The starting design is a nanobody that sits against helices and loops of UPF0235 protein GKC10_00965, from Methanomicrobia.

Target: MKQDIRDAVEDHPDGVTIRFEVVPGSARLLLPSGFNPWRRSMEAKLTERAEHGRANRQLVEETARVLGISASQVEVMSGHKSSRKVLLARGLDVDRAVRMLYAGQGP

Starting nanobody: EVQLVESGGGLVQPGGSLRLSCVGSGRTLSTHSLGWYRQAPGQEPEFLARIETDGSTFYADSVKGRFTISRDLAKSTVYLQMDYLKPEDTAVYYCNAIWIRTLENAWGQGTQVTVSS

Computed backbone of the complex, before any changes:
């Protein structure tokens, strides 16, 4: 089955935005864990719970790791209190972000 | 579809250097974004370096200044020069090729790098 992560990634003047659907408090950290075609969102499973911004911090850090950029280049742009989030990742374009997301699933 | 084979891993003392090679076959590498990742046991894969089809490069902060990616398209080979190695660089190193037309990934089998403490 083909994953279409590109549909979750949009161009932004400072870099890209990525639409996420997150599941906090999971047994394993998985980013990406899938794609939701209905919401055109990348899915992620986080081990941190949603309390005190812990899940958001983990999402930012893991997104930066997968994209190969600094955590300081990534922020939650909207949905701080929601499973539906948009992140801003600075300093890269859509094609690079998409390639890094596909490769970030690893060997 | 491209097939990748890494070589050049081994045991090295802290402060030492290694050069990893990755030979591709099947398709020309000129149409591929080429990269190096590493994975230590129990850790998520870590991006290290990438060279794009136009020759531009970018690096993870953890290896900037110590690691250099390069390629020789005539030999269908991508390289990772690793200098000033540290025990935390110990991992299995994988090369990666992304065909720019389809975003299909190819991965090598991995080569072990061990930096003794």
């Amino acid at each position: 089955m083909k994953q279409d992560i590109r549909d979750a990634v949009e161009d932004h003047p400072d870099g890209v935005t990525i639409r996420f659907e997150v599941v906090p408090g999971s047994a394993r950290l998985l980013l990406p864990s899938g794609f939701n075609p209905w919401r055109r969102s990348m899915e992620a499973k986080l081990t941190e719970r949603a309390e005190h911004g812990r899940a958001n911090r983990q999402l930012v850090e893991e997104t930066a790791r997968v994209l190969g950029i600094s955590a300081s280049q990534v922020e939650v742009m909207s949905g701080h209190k929601s499973s539906r989030k948009v992140l801003l990742a600075r300093g890269l374009d859509v094609d690079r972000a998409v390639r890094m997301l596909y490769a970030g699933q690893g060997p | 579809e491209v097939q990748l084979v890494e070589s050049g891993g081994g045991l090295v003392q802290p402060g030492g250097s290694l050069r990893l090679s990755c030979v591709g076959s099947g398709r020309t590498l000129s149409t591929h974004s080429l990269g190096w990742y590493r994975q230590a046991p129990g850790q998520e894969p870590e991006f290290l370096a990438r060279i794009e089809t136009d020759g531009s490069t970018f690096y993870a902060d953890s290896v900037k200044g110590r690691f250099t990616i390069s390629r020789d398209l005539a030999k269908s080979t991508v390289y990772l020069q690793m200098d000033y190695l540290k025990p935390e660089d110990t991992a299995v190193y994988y090369c990666n090729a992304i065909w720019i037309r389809t975003l299909e990934n190819a991965w090598g089998q991995g080569t072990q790098v061990t930096v003794s403490s």

Measured binding data play no role here; every structure and effect is predicted. Numbering runs sequentially along each chain.

The binder's framework supplies much of the interface: Pro45 hydrogen-bonds through its backbone to target Arg65, Phe47 rests on target Gly68 and Met100, and Trp107 covers target Ala103, Gly106 and Pro107. In CDR2, Glu52 forms a salt bridge with target Arg99, while CDR3 lies against target Arg99 and Tyr102.

All mutations are in the binder. Each mutant is compared with the parent sequence, the best design so far, and its mutations carry forward only if it replaces that parent.

## Mutant 1

Problem: What do N96Y and L103M do?

Solution: Predicted affinity is much lower, with no reliable pose. Binder Asn96 grazed target Ala103, and Leu103 lay against target Tyr102. Tyrosine may crowd the interface, but the two effects cannot be separated.

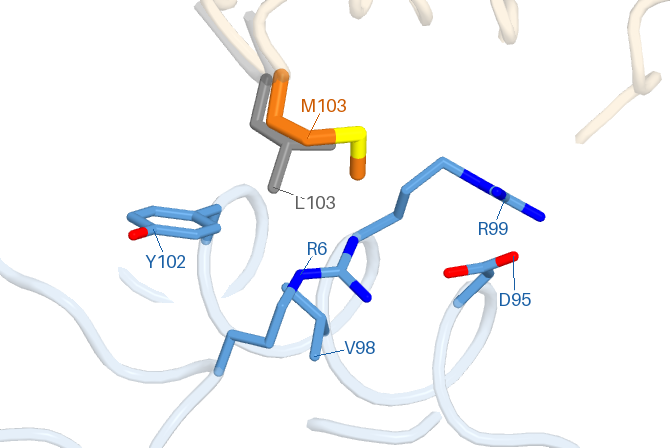
L103M overlaid on the parent's pose near target Tyr102, with the old side chain gray, the new orange and target residues blue. Each close-up shows one of several predicted models, with close polar atoms joined by dashes; the discussion ignores those that don't recur across predictions.

## Mutant 2

Problem: How do F58Y and I98E fare?

Solution: They are predicted to weaken binding greatly, leaving the placement uncertain. Binder Phe58 contacted target Arg96 and Met100, and Ile98 met target Arg99. Glutamate could complement arginine, but perhaps nonpolar packing matters more here.

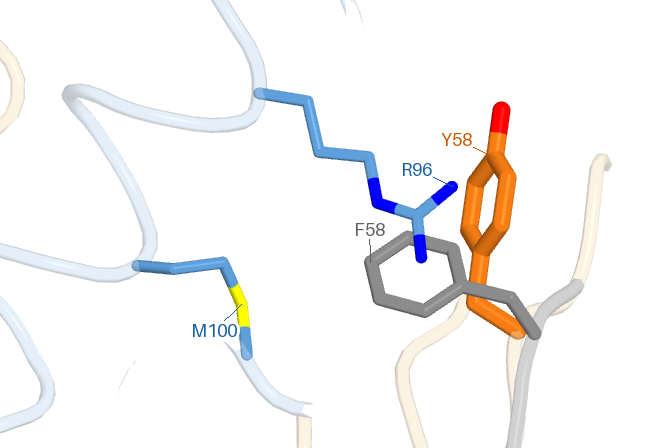
F58Y overlaid on the parent's pose, with target Arg96 and Met100.

## Mutant 3

Problem: What follows from F58Y, Y59L, L103P and N105D?

Solution: Predicted affinity is far lower, and no dependable pose emerges. Binder Phe58 and Leu103 both packed against the target, while Tyr59 and Asn105 only brushed it. No single cause stands out.

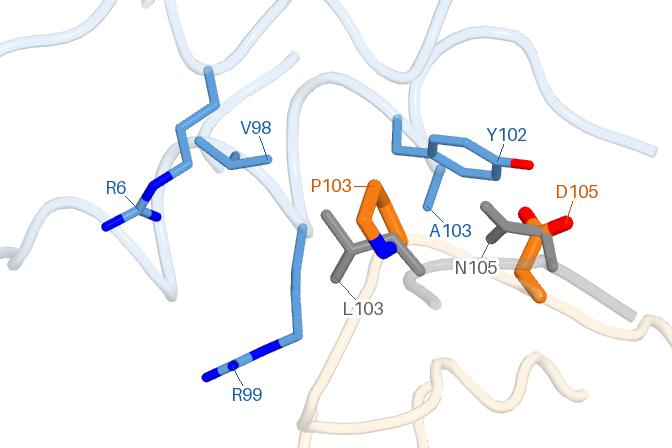
L103P and N105D near target Tyr102 and Ala103.

## Mutant 4

Problem: What is the effect of R50V and I100M?

Solution: The pair is predicted to strengthen binding and enters the parent sequence. Binder Arg50 skimmed target Met100 and Ala103, and Ile100 had no stable contact. In a shifted pose, both replacements pack against target Arg99, which loses its salt bridge to binder Glu52 but gains hydrogen bonds from binder Ser33. Removing a positive charge near this arginine plausibly helps.

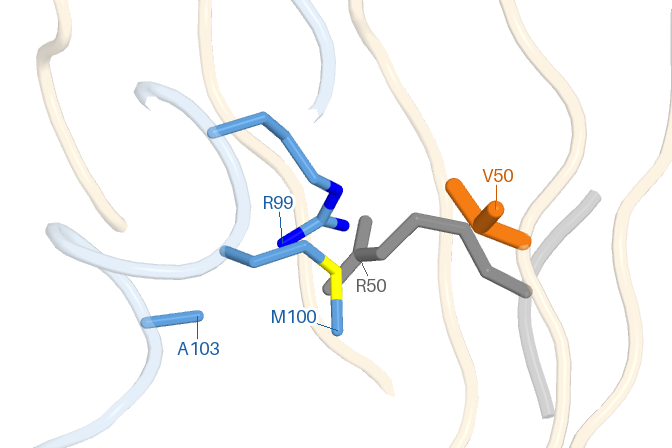
R50V with target Arg99, Met100 and Ala103.

## Mutant 5

Problem: How do I98V and W99N change binding?

Solution: Predicted affinity is higher, so both are kept. Binder Val98 retains isoleucine's contact with target Arg99 but not with target Tyr102, and binder position 99 has no lasting contact either way. Framework contacts are both gained and lost, leaving the improvement unexplained.

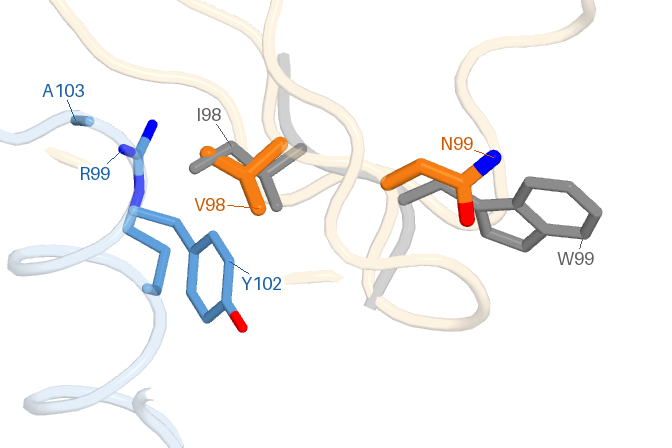
I98V and W99N near target Arg99 and Tyr102.

## Mutant 6

Problem: What happens with N96D and V98Y?

Solution: Binding is predicted to weaken sharply, with no trustworthy pose. Binder Asn96 hydrogen-bonded to target Arg99, and Val98 packed against it. Aspartate could suit that arginine, but the tyrosine ring may not fit.

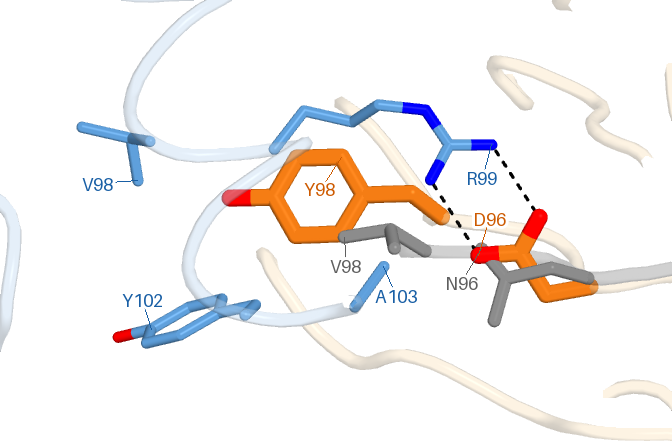
V98Y and N96D near target Arg99 and Tyr102.

## Mutant 7

Problem: What comes of L34I, E52R, F58A and L103F?

Solution: Predicted affinity is much lower, and the pose is unresolved. Binder Glu52 had formed a salt bridge with target Arg96, and Phe58 packed against that residue. Reversing the charge and removing the ring probably cost both contacts, though the other mutations may contribute.

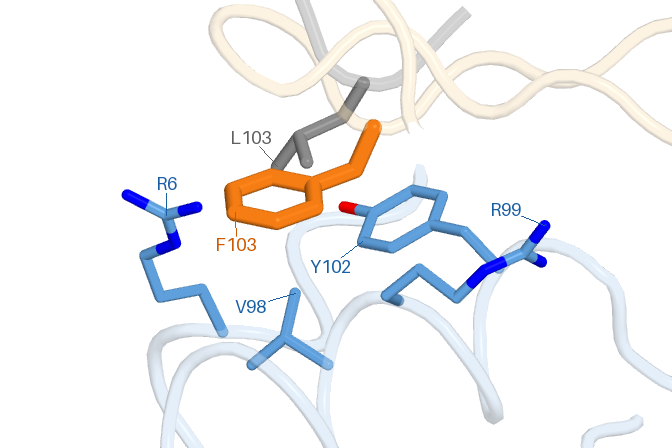
L103F overlaid on the parent's pose, with target Val98 and Tyr102.

## Mutant 8

Problem: How do L34F, G35W, E52D and L103N perform?

Solution: They are predicted to weaken binding severely, giving no reliable pose. Binder Leu34 and Gly35 bordered target Arg99, where rings may lack room. Aspartate shortens the reach toward target Arg96, and asparagine replaces leucine's nonpolar contact with target Val98 and Tyr102.

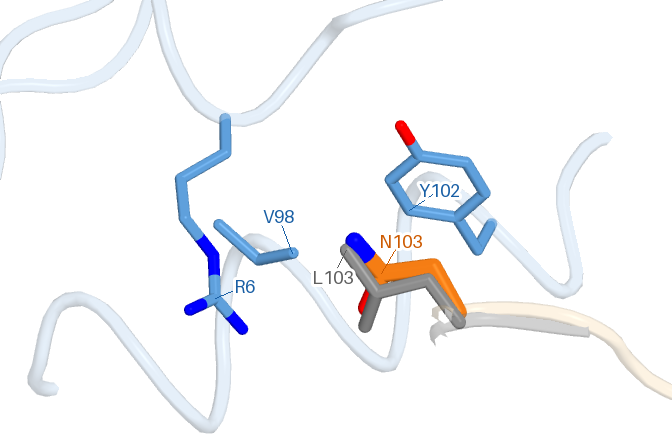
L103N overlaid on the parent's pose, with target Val98 and Tyr102.

## Mutant 9

Problem: What do V98A and N105S do?

Solution: Predicted affinity is lower. Binder Ala98 still touches target Arg99, but Ser105 lacks asparagine's hydrogen bond to the target Tyr102 backbone. Binder Pro45 also leaves target Gly106 and Pro107, suggesting a looser fit.

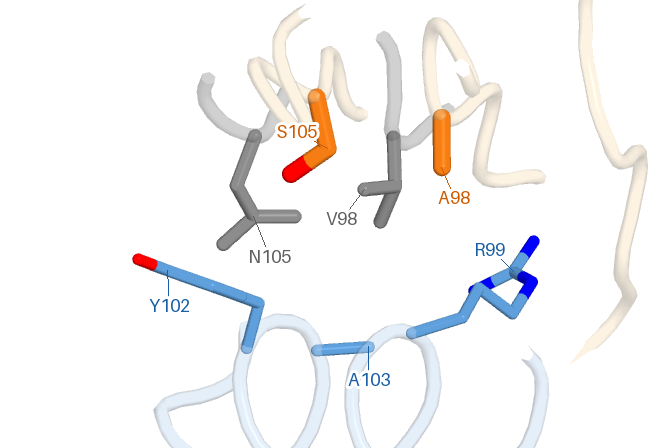
V98A and N105S near target Arg99 and Tyr102.

## Mutant 10

Problem: What results from S33Y and L34D?

Solution: A large weakening of binding is predicted, with the pose in doubt. Binder Ser33 hydrogen-bonded to target Arg99, a geometry tyrosine is unlikely to reproduce. Leu34 scarcely met the target, but a charge there might disturb the nanobody's core.

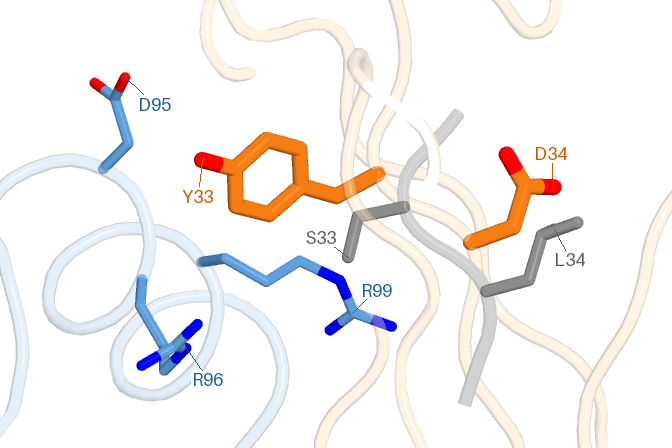
S33Y and L34D near target Arg96 and Arg99.

## Mutant 11

Problem: How do V50R and N105S fare?

Solution: Predicted affinity is far lower, without a dependable pose. Binder Val50 nestled against target Arg96 and Arg99, which would probably repel arginine. The hydrogen bond from binder Asn105 to target Tyr102 is also at risk.

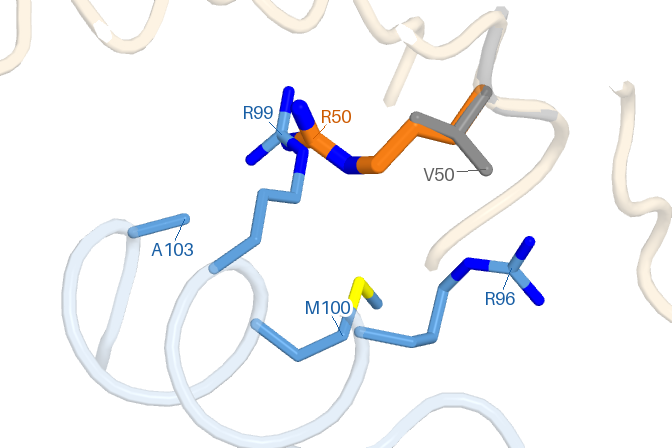
V50R overlaid on the parent's pose, with target Arg96 and Arg99.

## Mutant 12

Problem: What follows from H32Y, R101S, L103P and N105S?

Solution: Together they are predicted to strengthen binding, and all join the parent sequence. Binder positions 32 and 101 make no persistent contact, before or after. Pro103 keeps leucine's contact with target Tyr102 but not target Val98, and Ser105 preserves the backbone hydrogen bond. Binder Val98 and Met100 now reach target Tyr102, and binder Glu44 escapes a like-charge approach to target Glu62. L103P and N105S also appeared in poorer mutants, so context probably matters.

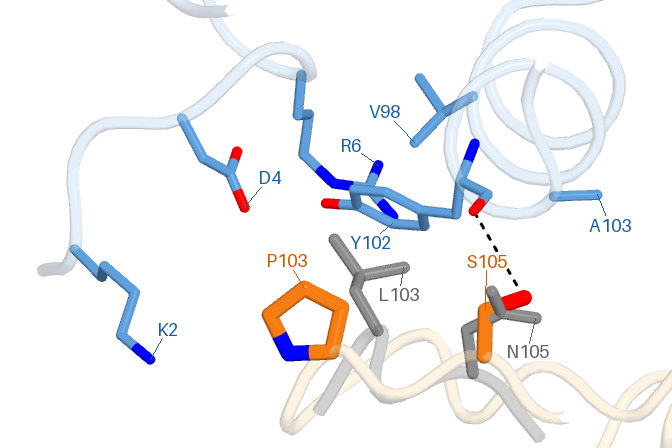
L103P and N105S near target Val98, Tyr102 and Ala103.

## Mutant 13

Problem: What is the effect of S33L and P103Y?

Solution: Predicted affinity is much lower, and the placement is uncertain. Leucine lacks the hydroxyl that binder Ser33 offered target Arg99, while tyrosine replaces the compact proline against target Tyr102. Either could be responsible.

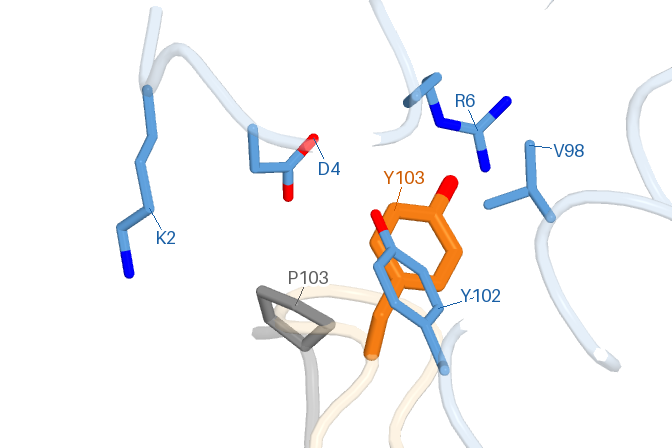
P103Y overlaid on the parent's pose, with target Val98 and Tyr102.

## Mutant 14

Problem: How do E52W and S105L change binding?

Solution: They are predicted to weaken it greatly. Binder Trp52 packs against target Arg96 and Arg99, and Leu105 against target Tyr102 and Ala103. However, the salt bridge to target Arg96 and hydrogen bond to target Tyr102 are gone, and packing seems a poor substitute.

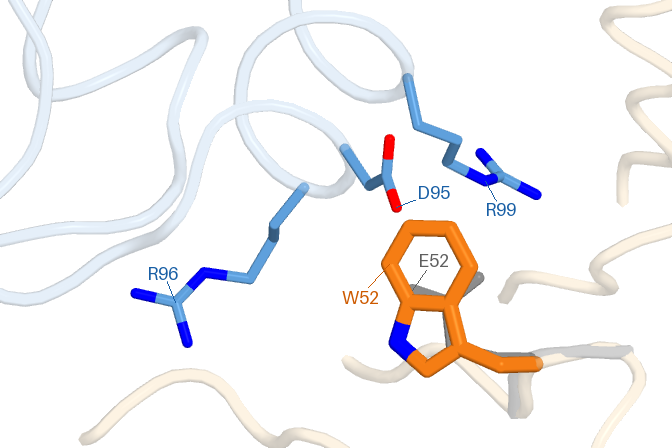
E52W with target Asp95, Arg96 and Arg99.

## Mutant 15

Problem: What happens with G35K and V98I?

Solution: Predicted affinity is far lower, with no credible pose. Lysine at binder position 35 brings bulk and positive charge near target Arg99. It is the likelier cause, since earlier parents accommodated Ile98 against that arginine.

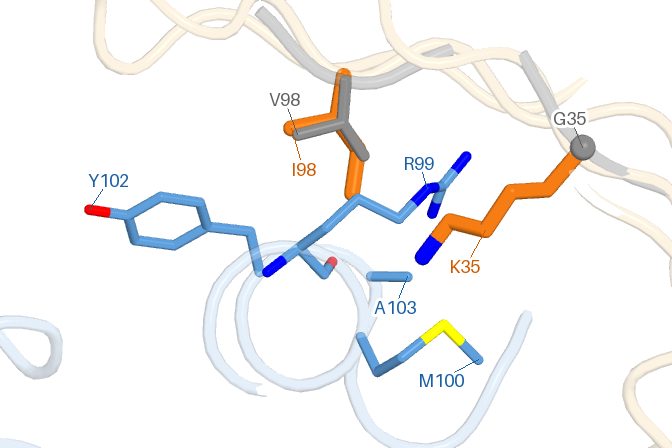
V98I and G35K overlaid on the parent's pose, with target Arg99 and Tyr102.

## Mutant 16

Problem: What comes of M100L and P103L?

Solution: Binding is predicted to weaken substantially. Binder Leu100 keeps methionine's contacts with target Val98 and Arg99 but trades target Tyr102 for Asp95. Leu103 packs against that tyrosine and adds a backbone hydrogen bond, while binder Ser105 loses its own. These exchanges do not clearly explain so large a drop.

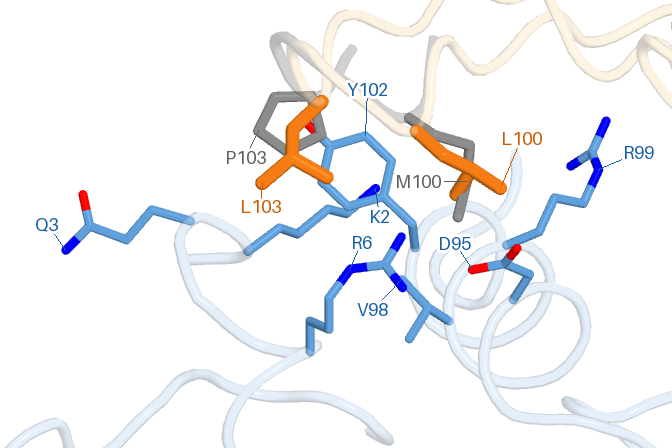
M100L and P103L near target Asp95, Val98, Arg99 and Tyr102.

## Mutant 17

Problem: How do P103W and S105I perform?

Solution: Predicted affinity is lower. Binder Trp103 reaches beyond target Tyr102 to Lys2 and Val98 and gains a backbone hydrogen bond, while Ile105 swaps serine's hydrogen bond for packing. Binder Met100 leaves target Tyr102, and binder Glu44 again nears target Glu62. These costs apparently outweigh the added contact.

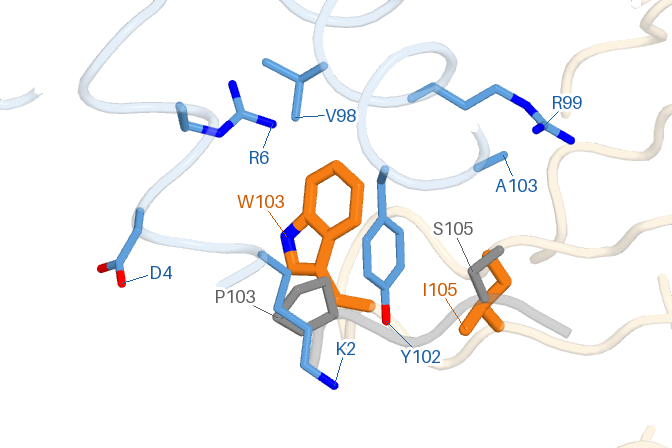
P103W and S105I near target Lys2, Val98 and Tyr102.

## Mutant 18

Problem: What do V50Y and M100Q do?

Solution: The pair is predicted to weaken binding markedly. Binder Tyr50 adds target Met100 to valine's contacts, but Gln100 loses methionine's hold on target Val98, Arg99 and Tyr102. A polar amide probably suits that patch poorly.

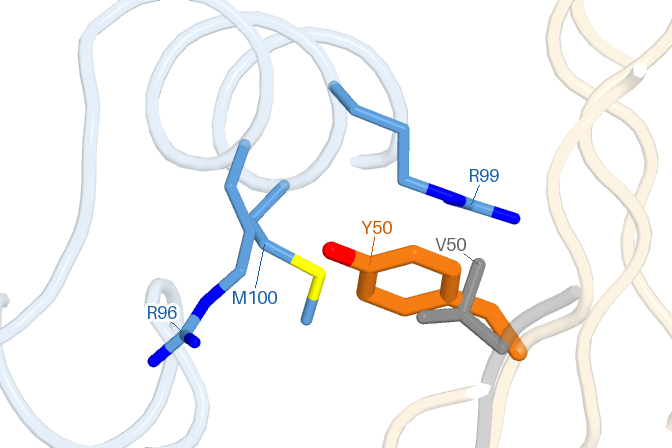
V50Y with target Arg96, Arg99 and Met100.

## Mutant 19

Problem: What results from S33A and E52I?

Solution: Predicted affinity is much lower, and no reliable pose is found. The mutations remove the binder hydroxyl that met target Arg99 and the carboxylate that met target Arg96, suggesting these arginines need polar partners.

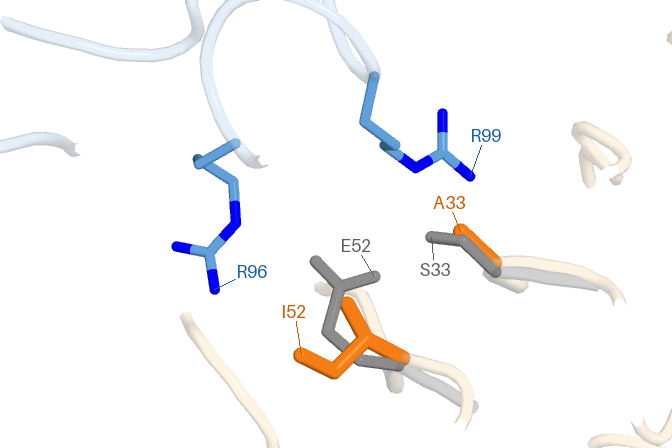
E52I and S33A overlaid on the parent's pose, with target Arg96 and Arg99.

## What the target wants

Mutant 12 is the best design, with a confidently modelled interface and far higher predicted affinity than the start. It carries H32Y, R50V, I98V, W99N, I100M, R101S, L103P and N105S.

Final nanobody: EVQLVESGGGLVQPGGSLRLSCVGSGRTLSTYSLGWYRQAPGQEPEFLAVIETDGSTFYADSVKGRFTISRDLAKSTVYLQMDYLKPEDTAVYYCNAVNMSTPESAWGQGTQVTVSS

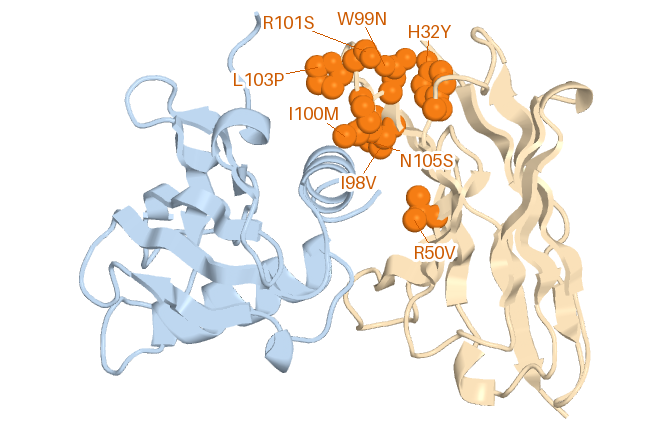
The final complex, with the target pale blue, the binder pale orange and side chains that differ from the start as orange spheres.

Because mutations always came in groups, individual preferences are inferences. The predictions favor surrounding target Arg99 with hydrogen-bonding partners, binder Ser33 and Asn96, and modest nonpolar side chains, binder Val50, Val98 and Met100. Target Arg96 is best served by an acid, binder Glu52, with Phe58 packed alongside. Target Tyr102 suits nonpolar contact from binder Met100 and Pro103, with a small polar residue at binder position 105 bonding to its backbone. Framework residues Glu44, Pro45, Phe47, Tyr94 and Trp107 complete the interface, from target Arg65 to its terminal loop.

The predictions argue against positive charge near the two central arginines, bulky residues at binder positions 33 and 35, and trading the polar contacts at binder positions 33, 52 and 105 for nonpolar packing.